# Fitting a helical minibinder to a DUF2442 protein

A binder that covers a protein surface displaces water from polar and nonpolar groups alike, so it has to suit both at once. The site considered here, on a DUF2442 domain-containing protein from Bacteroidota, mixes aromatic, aliphatic and charged side chains with exposed backbone.

Target sequence: MGIVSNRRKDQELKVVFNDDSLILELDGKETAIPLLWYQSLLQASAEEKANWILSDDGNKLIWKNLNIEILI

Starting binder, 89 residues: SIVAEVVAFVNLLKSSFYKTLEYIKEVNGIDVKEARKKVTKKIDEYALKAKEMAKKVRSAKELQALLNLIAQKLVKIFQKEIKLLLKNN

Modelled complex:
Amino acid sequence: MGIVSNRRKDQELKVVFNDDSLILELDGKETAIPLLWYQSLLQASAEEKANWILSDDGNKLIWKNLNIEILI
Amino acid sequence: SIVAEVVAFVNLLKSSFYKTLEYIKEVNGIDVKEARKKVTKKIDEYALKAKEMAKKVRSAKELQALLNLIAQKLVKIFQKEIKLLLKNN
Repeated sequence: MGIVSNRRKDQELKVVFNDDSLILELDGKETAIPLLWYQSLLQASAEEKANWILSDDGNKLIWKNLNIEILI
Repeated sequence: SIVAEVVAFVNLLKSSFYKTLEYIKEVNGIDVKEARKKVTKKIDEYALKAKEMAKKVRSAKELQALLNLIAQKLVKIFQKEIKLLLKNN
């Protein structure tokens, strides 16, 4: 479980996993992304879940080893 | 039937999208009525296409591939609407 704060053009980004969701906080707003929408992420270890990067344009979370991109 | 299974899958995703919208409304204090209408319209339009695709499925492997395609498409539609909703509020 990892917490990463990233700022881009006055944006703050926080990503937290619980058992069934990815909780995304961006620019003071919070949403929950059910992991069932991304089965390989649901099945991934805590280490693999935390192994994401932000795309160059800042619009996607990328799990290279899982081939998952989530639009944020 | 295969068609019925595909329809049930679309409805499962639709239900999960509405739960996510309710979460956004409750946590952020944001009105989600218009986003819900837009999402419902786009999902229902795609559901007609998904039913036609289901009629062409001839194997379990093809069914799984179709369900994966449906999930990818509908989740993308929903996430784009949520991004707009959050940016506009």

All structures and binding effects below come from computation rather than experiment. Binder helices 1 and 3 face the site. Each variant is compared with the reference, the best design so far, and its mutations are discarded unless it becomes the new reference. Target residues are labelled as such; all others belong to the binder.

## K83V

Lys83, on helix 3, lies against target Leu71 and Ile72 and hydrogen-bonds to target Asn59 and the target Ile72 backbone. Replacing it with valine is predicted to strengthen binding greatly, and this variant becomes the reference.

Val83 keeps the packing without those bonds, while Gln79 gains a hydrogen bond to the backbone of target Leu71. A compact hydrocarbon probably suits this aliphatic patch because it has no charge to strip of water.

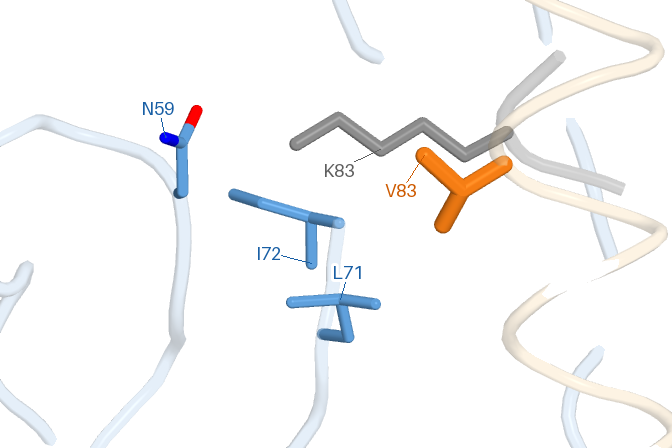
K83V beside target Asn59, Leu71 and Ile72, with the old side chain gray, the new one orange and target residues blue. Only one of the repeated predictions is pictured each time, with dashes for its possible hydrogen bonds; the description keeps to bonds found in a majority of the models.

## N28H and I30T

Asn28 and the loop residue Ile30 both touch target Lys29, and Asn28 hydrogen-bonds to the backbone of target Glu30. The variant with histidine and threonine here is far inferior by the score.

Neither new residue holds a contact. The binder shifts toward target Leu36 and Gln39, and Tyr23 lets go of target Glu30 and Thr31. Either mutation could have loosened this end of helix 1.

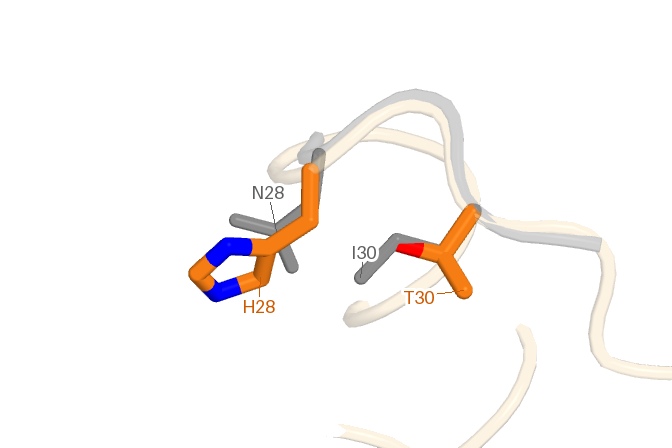
N28H and I30T, with the old binder laid onto the new pose and no target residue near enough to draw.

## V75I and V83R

Val75 rests on target Trp37 and Tyr38, and Val83 on target Leu71 and Ile72. Changing them to isoleucine and arginine is predicted to weaken binding.

Arg83 makes the contacts that lysine made, but Gln79 loses its backbone bond. Ile75 touches only target Trp37, which Thr20 leaves. A cost for charge at 83 would fit the lysine result, although V75I may contribute.

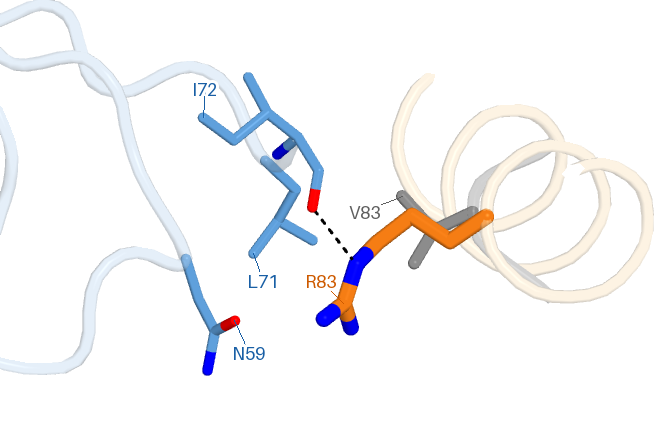
V83R with target Asn59, Leu71 and Ile72.

## N28H

Histidine alone now replaces Asn28, which touches target Lys29 and bonds to the target Glu30 backbone. The calculation strongly disfavors the change.

No reliable binding arrangement emerges, so N28H is damaging even without I30T. The small amide probably meets the backbone with a geometry that an imidazole ring cannot copy.

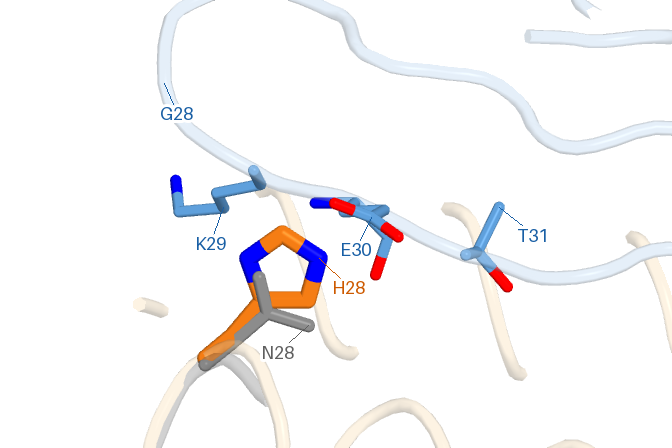
N28H laid onto the earlier pose, with target Gly28, Lys29, Glu30 and Thr31.

## Y23M

Tyr23 lies along target Glu30, Thr31 and Ala32, hydrogen-bonding to the glutamate. Methionine in its place is predicted to weaken binding sharply.

The binder adopts a different pose in which Met23 has no lasting partner. Removing the ring and hydroxyl, with nothing added to compensate, may leave too little grip on this target strand.

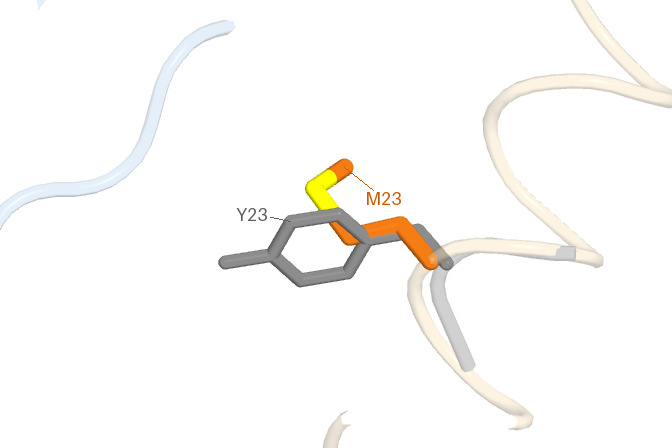
Y23M, with the old binder laid onto the new pose and no target residue within drawing range.

## I24K and V75Y

Lysine replaces Ile24, which contacts target Thr31, and tyrosine replaces Val75, next to target Trp37 and Tyr38. The variant is far inferior by the score.

The binder cannot be placed with confidence. A charge at a packing position and a large ring beside the target's aromatics are both plausible causes.

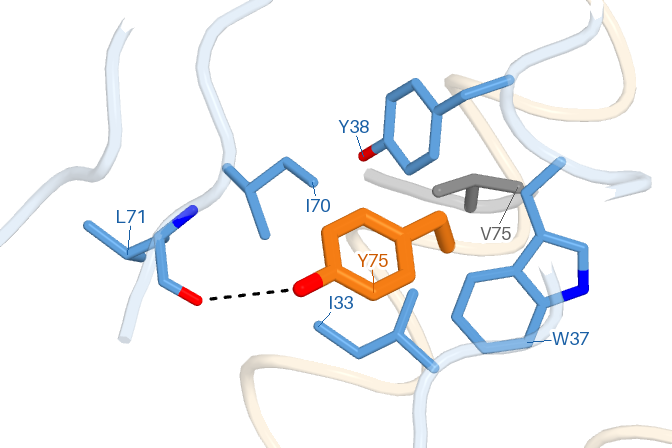
V75Y among target Ile33, Trp37, Tyr38, Ile70 and Leu71.

## L13W and N28R

Leu13, which only grazes target Leu36 and Trp37, becomes tryptophan. Asn28, the partner of target Lys29 and Glu30, becomes arginine. This pair is heavily disfavored by the calculation.

Trp13 now packs against both its target neighbors, but Arg28 loses the backbone bond and brings positive charge close to target Lys29. Ile24 and Val27 also leave the strand. Repulsion and the missing bond may matter, though the tryptophan could carry its own cost.

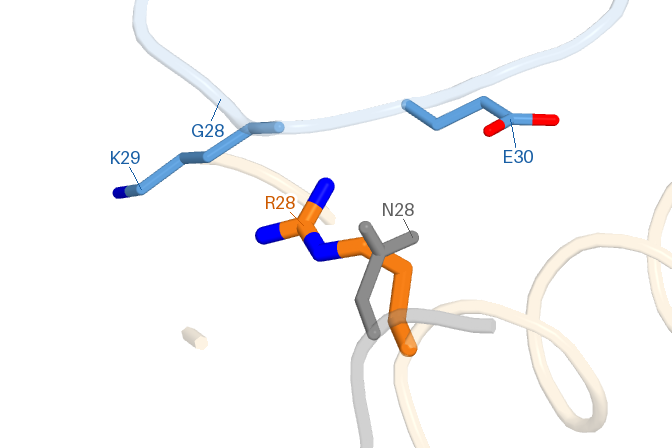
N28R with target Gly28, Lys29 and Glu30.

## S16F and V83L

Ser16 touches and hydrogen-bonds to target Trp37, while Val83 sits on target Leu71 and Ile72. Enlarging them to phenylalanine and leucine is predicted to weaken binding greatly.

The model finds no dependable pose. Phenylalanine cannot make serine's bond and may crowd the target's indole ring; the effect of leucine cannot be separated out.

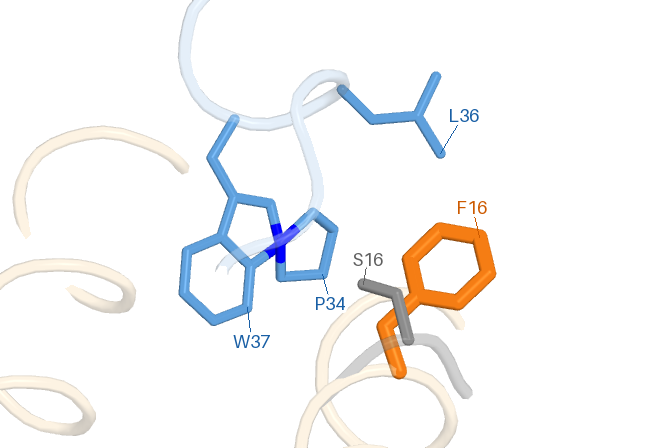
S16F with target Pro34, Leu36 and Trp37.

## Y23L and V75Y

Tyr23, spanning target Glu30 to Ala32, becomes leucine, and Val75, against target Trp37 and Tyr38, becomes tyrosine. By the score, the result is far inferior.

Leu23 retains target Thr31 and Ala32 but loses the glutamate, and Tyr75 contacts only target Trp37. Gln79 and Ile82 gain packing, which apparently cannot offset these losses.

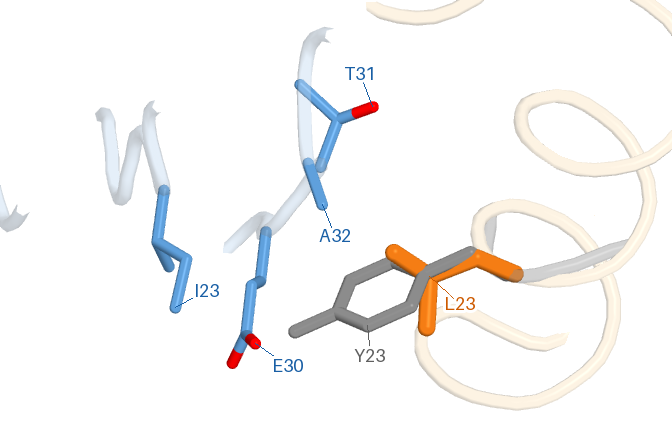
Y23L with target Ile23, Glu30, Thr31 and Ala32.

## Y23I and V27Y

Tyr23, bonded to target Glu30, becomes isoleucine. One helical turn along, Val27, which touches the same glutamate, becomes tyrosine. The calculation favors this variant, and both mutations enter the reference.

Ile23 rests on target Ala32 and Tyr27 on target Glu30. Gln79 and Ile82 gain packing against target Trp37, while Ser16 keeps only its hydrogen bond there. The new ring may take over covering the glutamate, making tyrosine dispensable at 23, but neither mutation is tested alone.

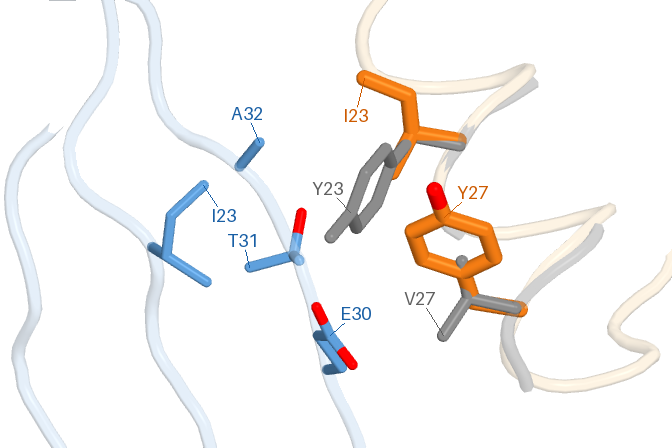
Y23I and V27Y with target Ile23, Glu30, Thr31 and Ala32.

## S16W

Tryptophan replaces Ser16, the hydrogen-bond partner of target Trp37. The mutation is predicted to weaken binding severely.

No trustworthy pose remains. As with the phenylalanine variant, the likely explanation is that a bulky ring cannot fit where a small hydroxyl approaches the target.

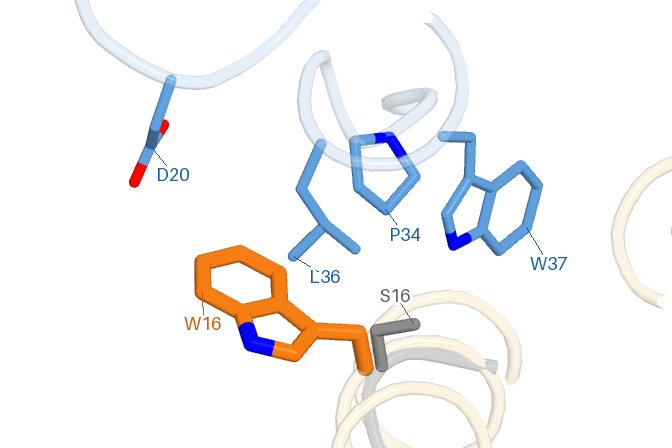
S16W laid onto the earlier pose, with target Asp20, Pro34, Leu36 and Trp37.

## L12E

Leu12, on helix 1, has no persistent contact with the target. Glutamate here is strongly disfavored by the calculation.

Glu12 has no target partner either. Ser16 and Tyr27 gain some packing, while Ile30, Gln79 and Ile82 lose some. These scattered changes do not readily explain so large an effect.

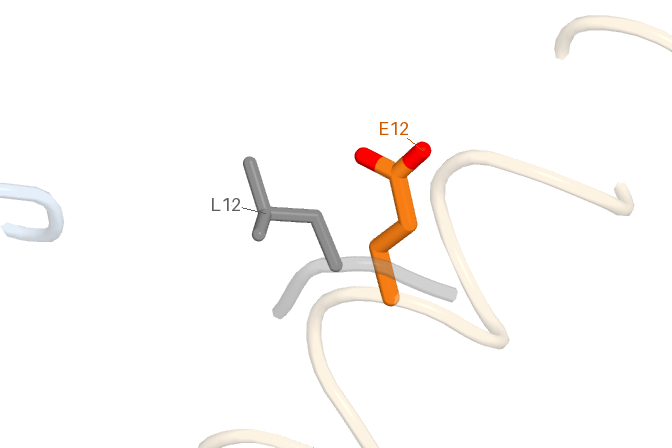
L12E, with no target residue close enough to show.

## Y27K

Tyr27, lying against target Glu30, becomes lysine. This variant is far inferior by the score.

Lys27 still touches the glutamate but forms no salt bridge, and Gln79 and Ile82 come away from target Trp37. A broad, rigid ring seems to support the interface better than a flexible chain, even one of complementary charge.

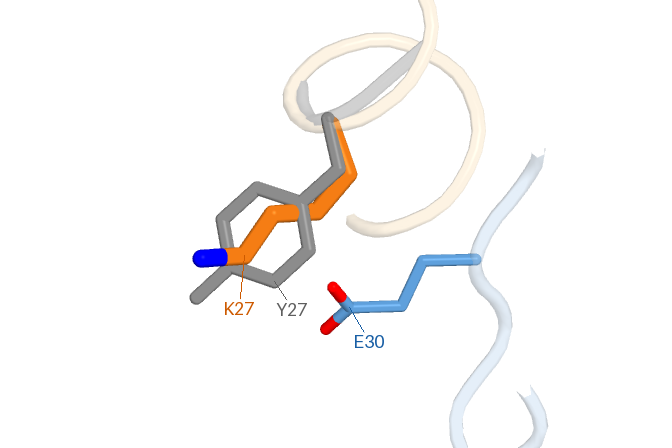
Y27K beside target Glu30.

## K80R

Lys80 makes only glancing contact with target Leu71. Arginine leaves predicted binding essentially unchanged, and the reference keeps lysine.

Arg80 is just as peripheral, so exchanging one positive side chain for another probably changes little that the target encounters.

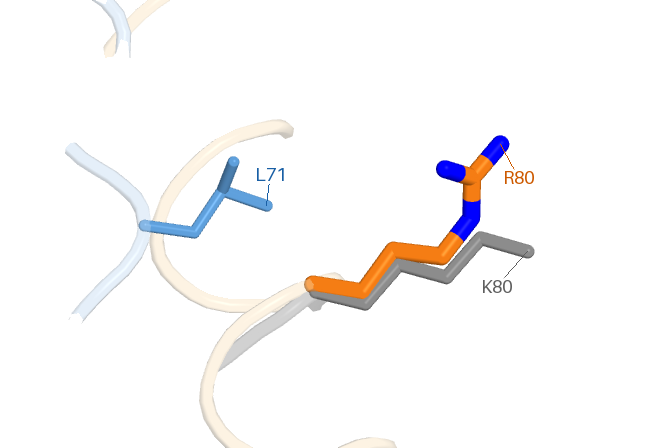
K80R beside target Leu71.

## V75T and N89T

Threonine replaces both Val75, on target Trp37 and Tyr38, and the terminal Asn89, which just brushes target Lys29. Together they are predicted to weaken binding greatly.

Thr75 keeps both aromatic contacts and adds a hydrogen bond to the target Trp37 backbone; Thr89 holds no contact. The binder shifts toward target Leu36, and Ile23, Ile24 and Asn28 lose their strand packing. The new bond may favor a position that suits the rest of the interface poorly, although N89T could also contribute.

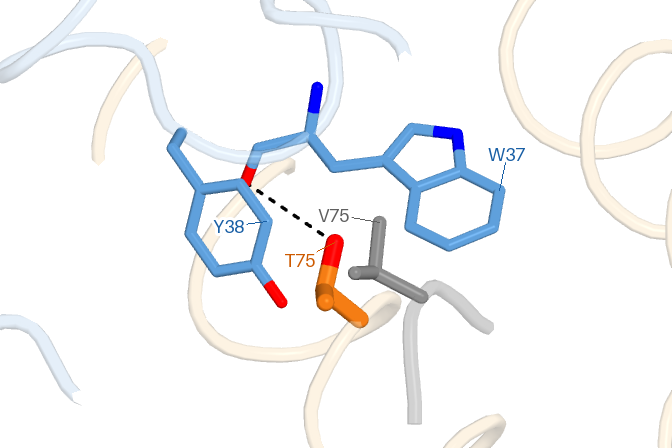
V75T with target Trp37 and Tyr38.

## Y27I and V83K

Isoleucine replaces Tyr27, on target Glu30, and lysine returns in place of Val83, on target Leu71 and Ile72. The calculation disfavors the pair by a wide margin.

Neither new side chain stays in contact, and helix 1 shifts from the strand toward target Leu36, Trp37 and Gln39. This fits the earlier preferences for a ring at 27 and valine at 83, without showing which matters more.

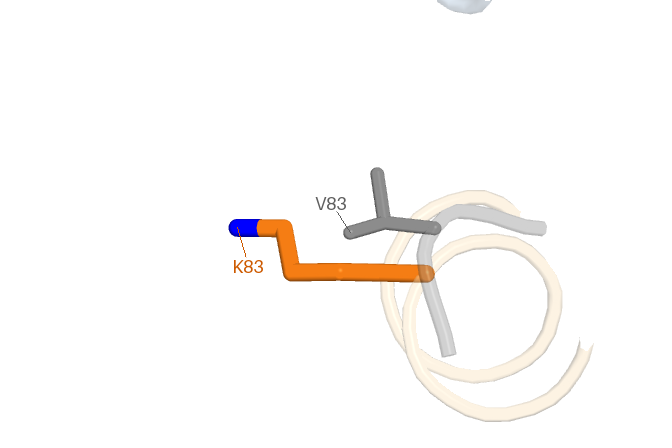
V83K, with the old binder laid onto the new pose and no target residue near enough to draw.

## L13W

Leu13, at the fringe of target Leu36 and Trp37, becomes tryptophan, this time alone. The variant is far inferior by the score.

Trp13 packs on both residues, and Thr20 and Gln79 gain contacts. However, Ile30 leaves target Lys29 and Gln79 leaves target Trp37. The large ring may disturb how the binder sits, but the contacts do not clearly account for the size of the penalty.

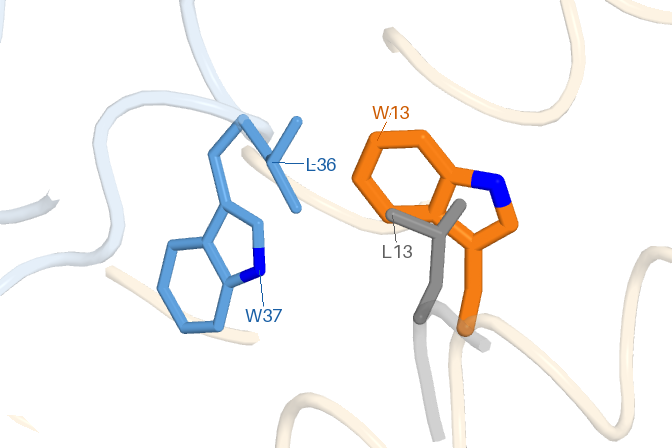
L13W with target Leu36 and Trp37.

## S16L and L86Y

Ser16 hydrogen-bonds to target Trp37. Leu86 lies against target Lys29 and Thr31, and its backbone bonds to that lysine. Leucine at 16 with tyrosine at 86 is predicted to weaken binding sharply.

The binder's placement becomes uncertain, as in every variant that enlarges Ser16. Crowding there is a reasonable inference, which leaves the effect of Tyr86 unknown.

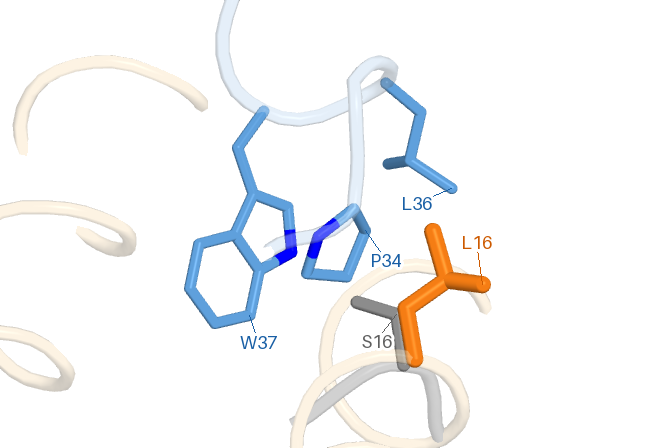
S16L laid onto the earlier pose, with target Pro34, Leu36 and Trp37.

## F78M and K87R

Phe78, against target Trp37, becomes methionine, and Lys87, which scarcely reaches target Asn59 and Ile72, becomes arginine. The variant is superior by the score, and both mutations are kept.

Met78 preserves the tryptophan contact, while Arg87 hydrogen-bonds to target Asn59 and the target Ile72 backbone. Thr20 and Gln79 leave target Trp37, the former bonding to the target Ala32 backbone and the latter packing on target Ile70. Ser16 also meets target Pro34. Arginine may serve the polar groups once reached from position 83 while valine stays in place, and flexible methionine may ease the fit. Their separate contributions are unknown.

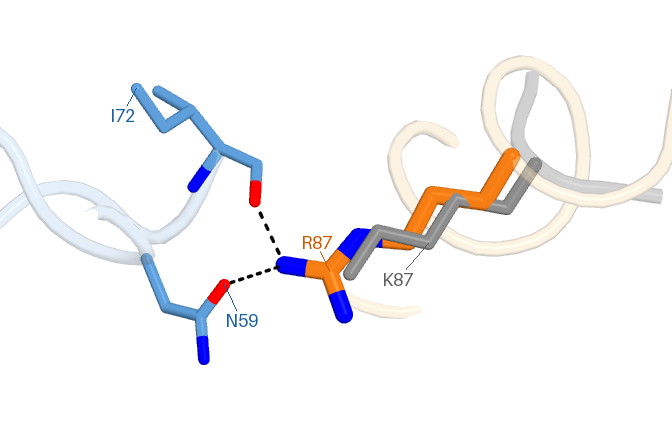
K87R with target Asn59 and Ile72.

## The design with Y23I, V27Y, F78M, K83V and K87R

This last variant is the best overall. It is far superior to the starting binder by the score, and its interface is predicted with confidence.

Final sequence: SIVAEVVAFVNLLKSSFYKTLEIIKEYNGIDVKEARKKVTKKIDEYALKAKEMAKKVRSAKELQALLNLIAQKLVKIMQKEIVLLLRNN

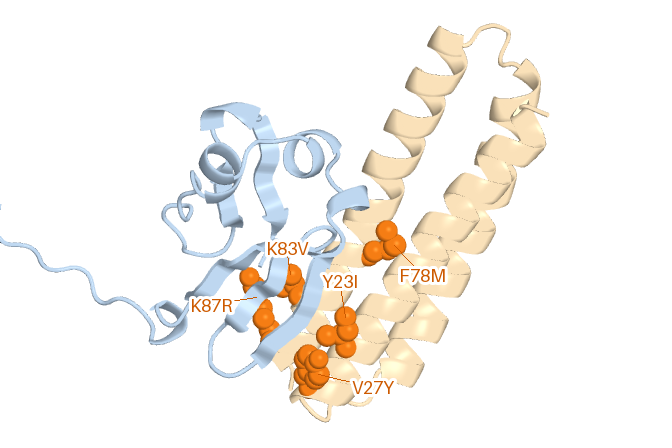
The whole final complex, with the target pale blue, the binder pale orange and side chains that differ from the start as orange spheres.

## What this target wants from a binder

Around target Trp37, the predictions favor a small hydrogen-bonding serine at 16, with nonpolar packing from Phe17, Val75, Met78 and Ile82. Variants that enlarge Val75 or make it polar all fare worse, though each carries another mutation.

Along the target strand from Lys29 to Ala32, they favor aliphatic side chains at 23, 24 and 30, a tyrosine covering the glutamate, and small polar groups that reach the backbone, from Thr20 and especially Asn28. At target Leu71 and Ile72, they favor compact, nonpolar Val83, with Gln79 and Arg87 supplying hydrogen bonds from either side. Leu86 adds a hold on target Lys29.

The predictions argue against bulk at 13 or 16, histidine or arginine at 28, glutamate at 12, and positive charge at 27 or 83. They tend to reward a new hydrogen bond or added packing only when the binder stays seated on the tryptophan, the strand and the aliphatic patch together.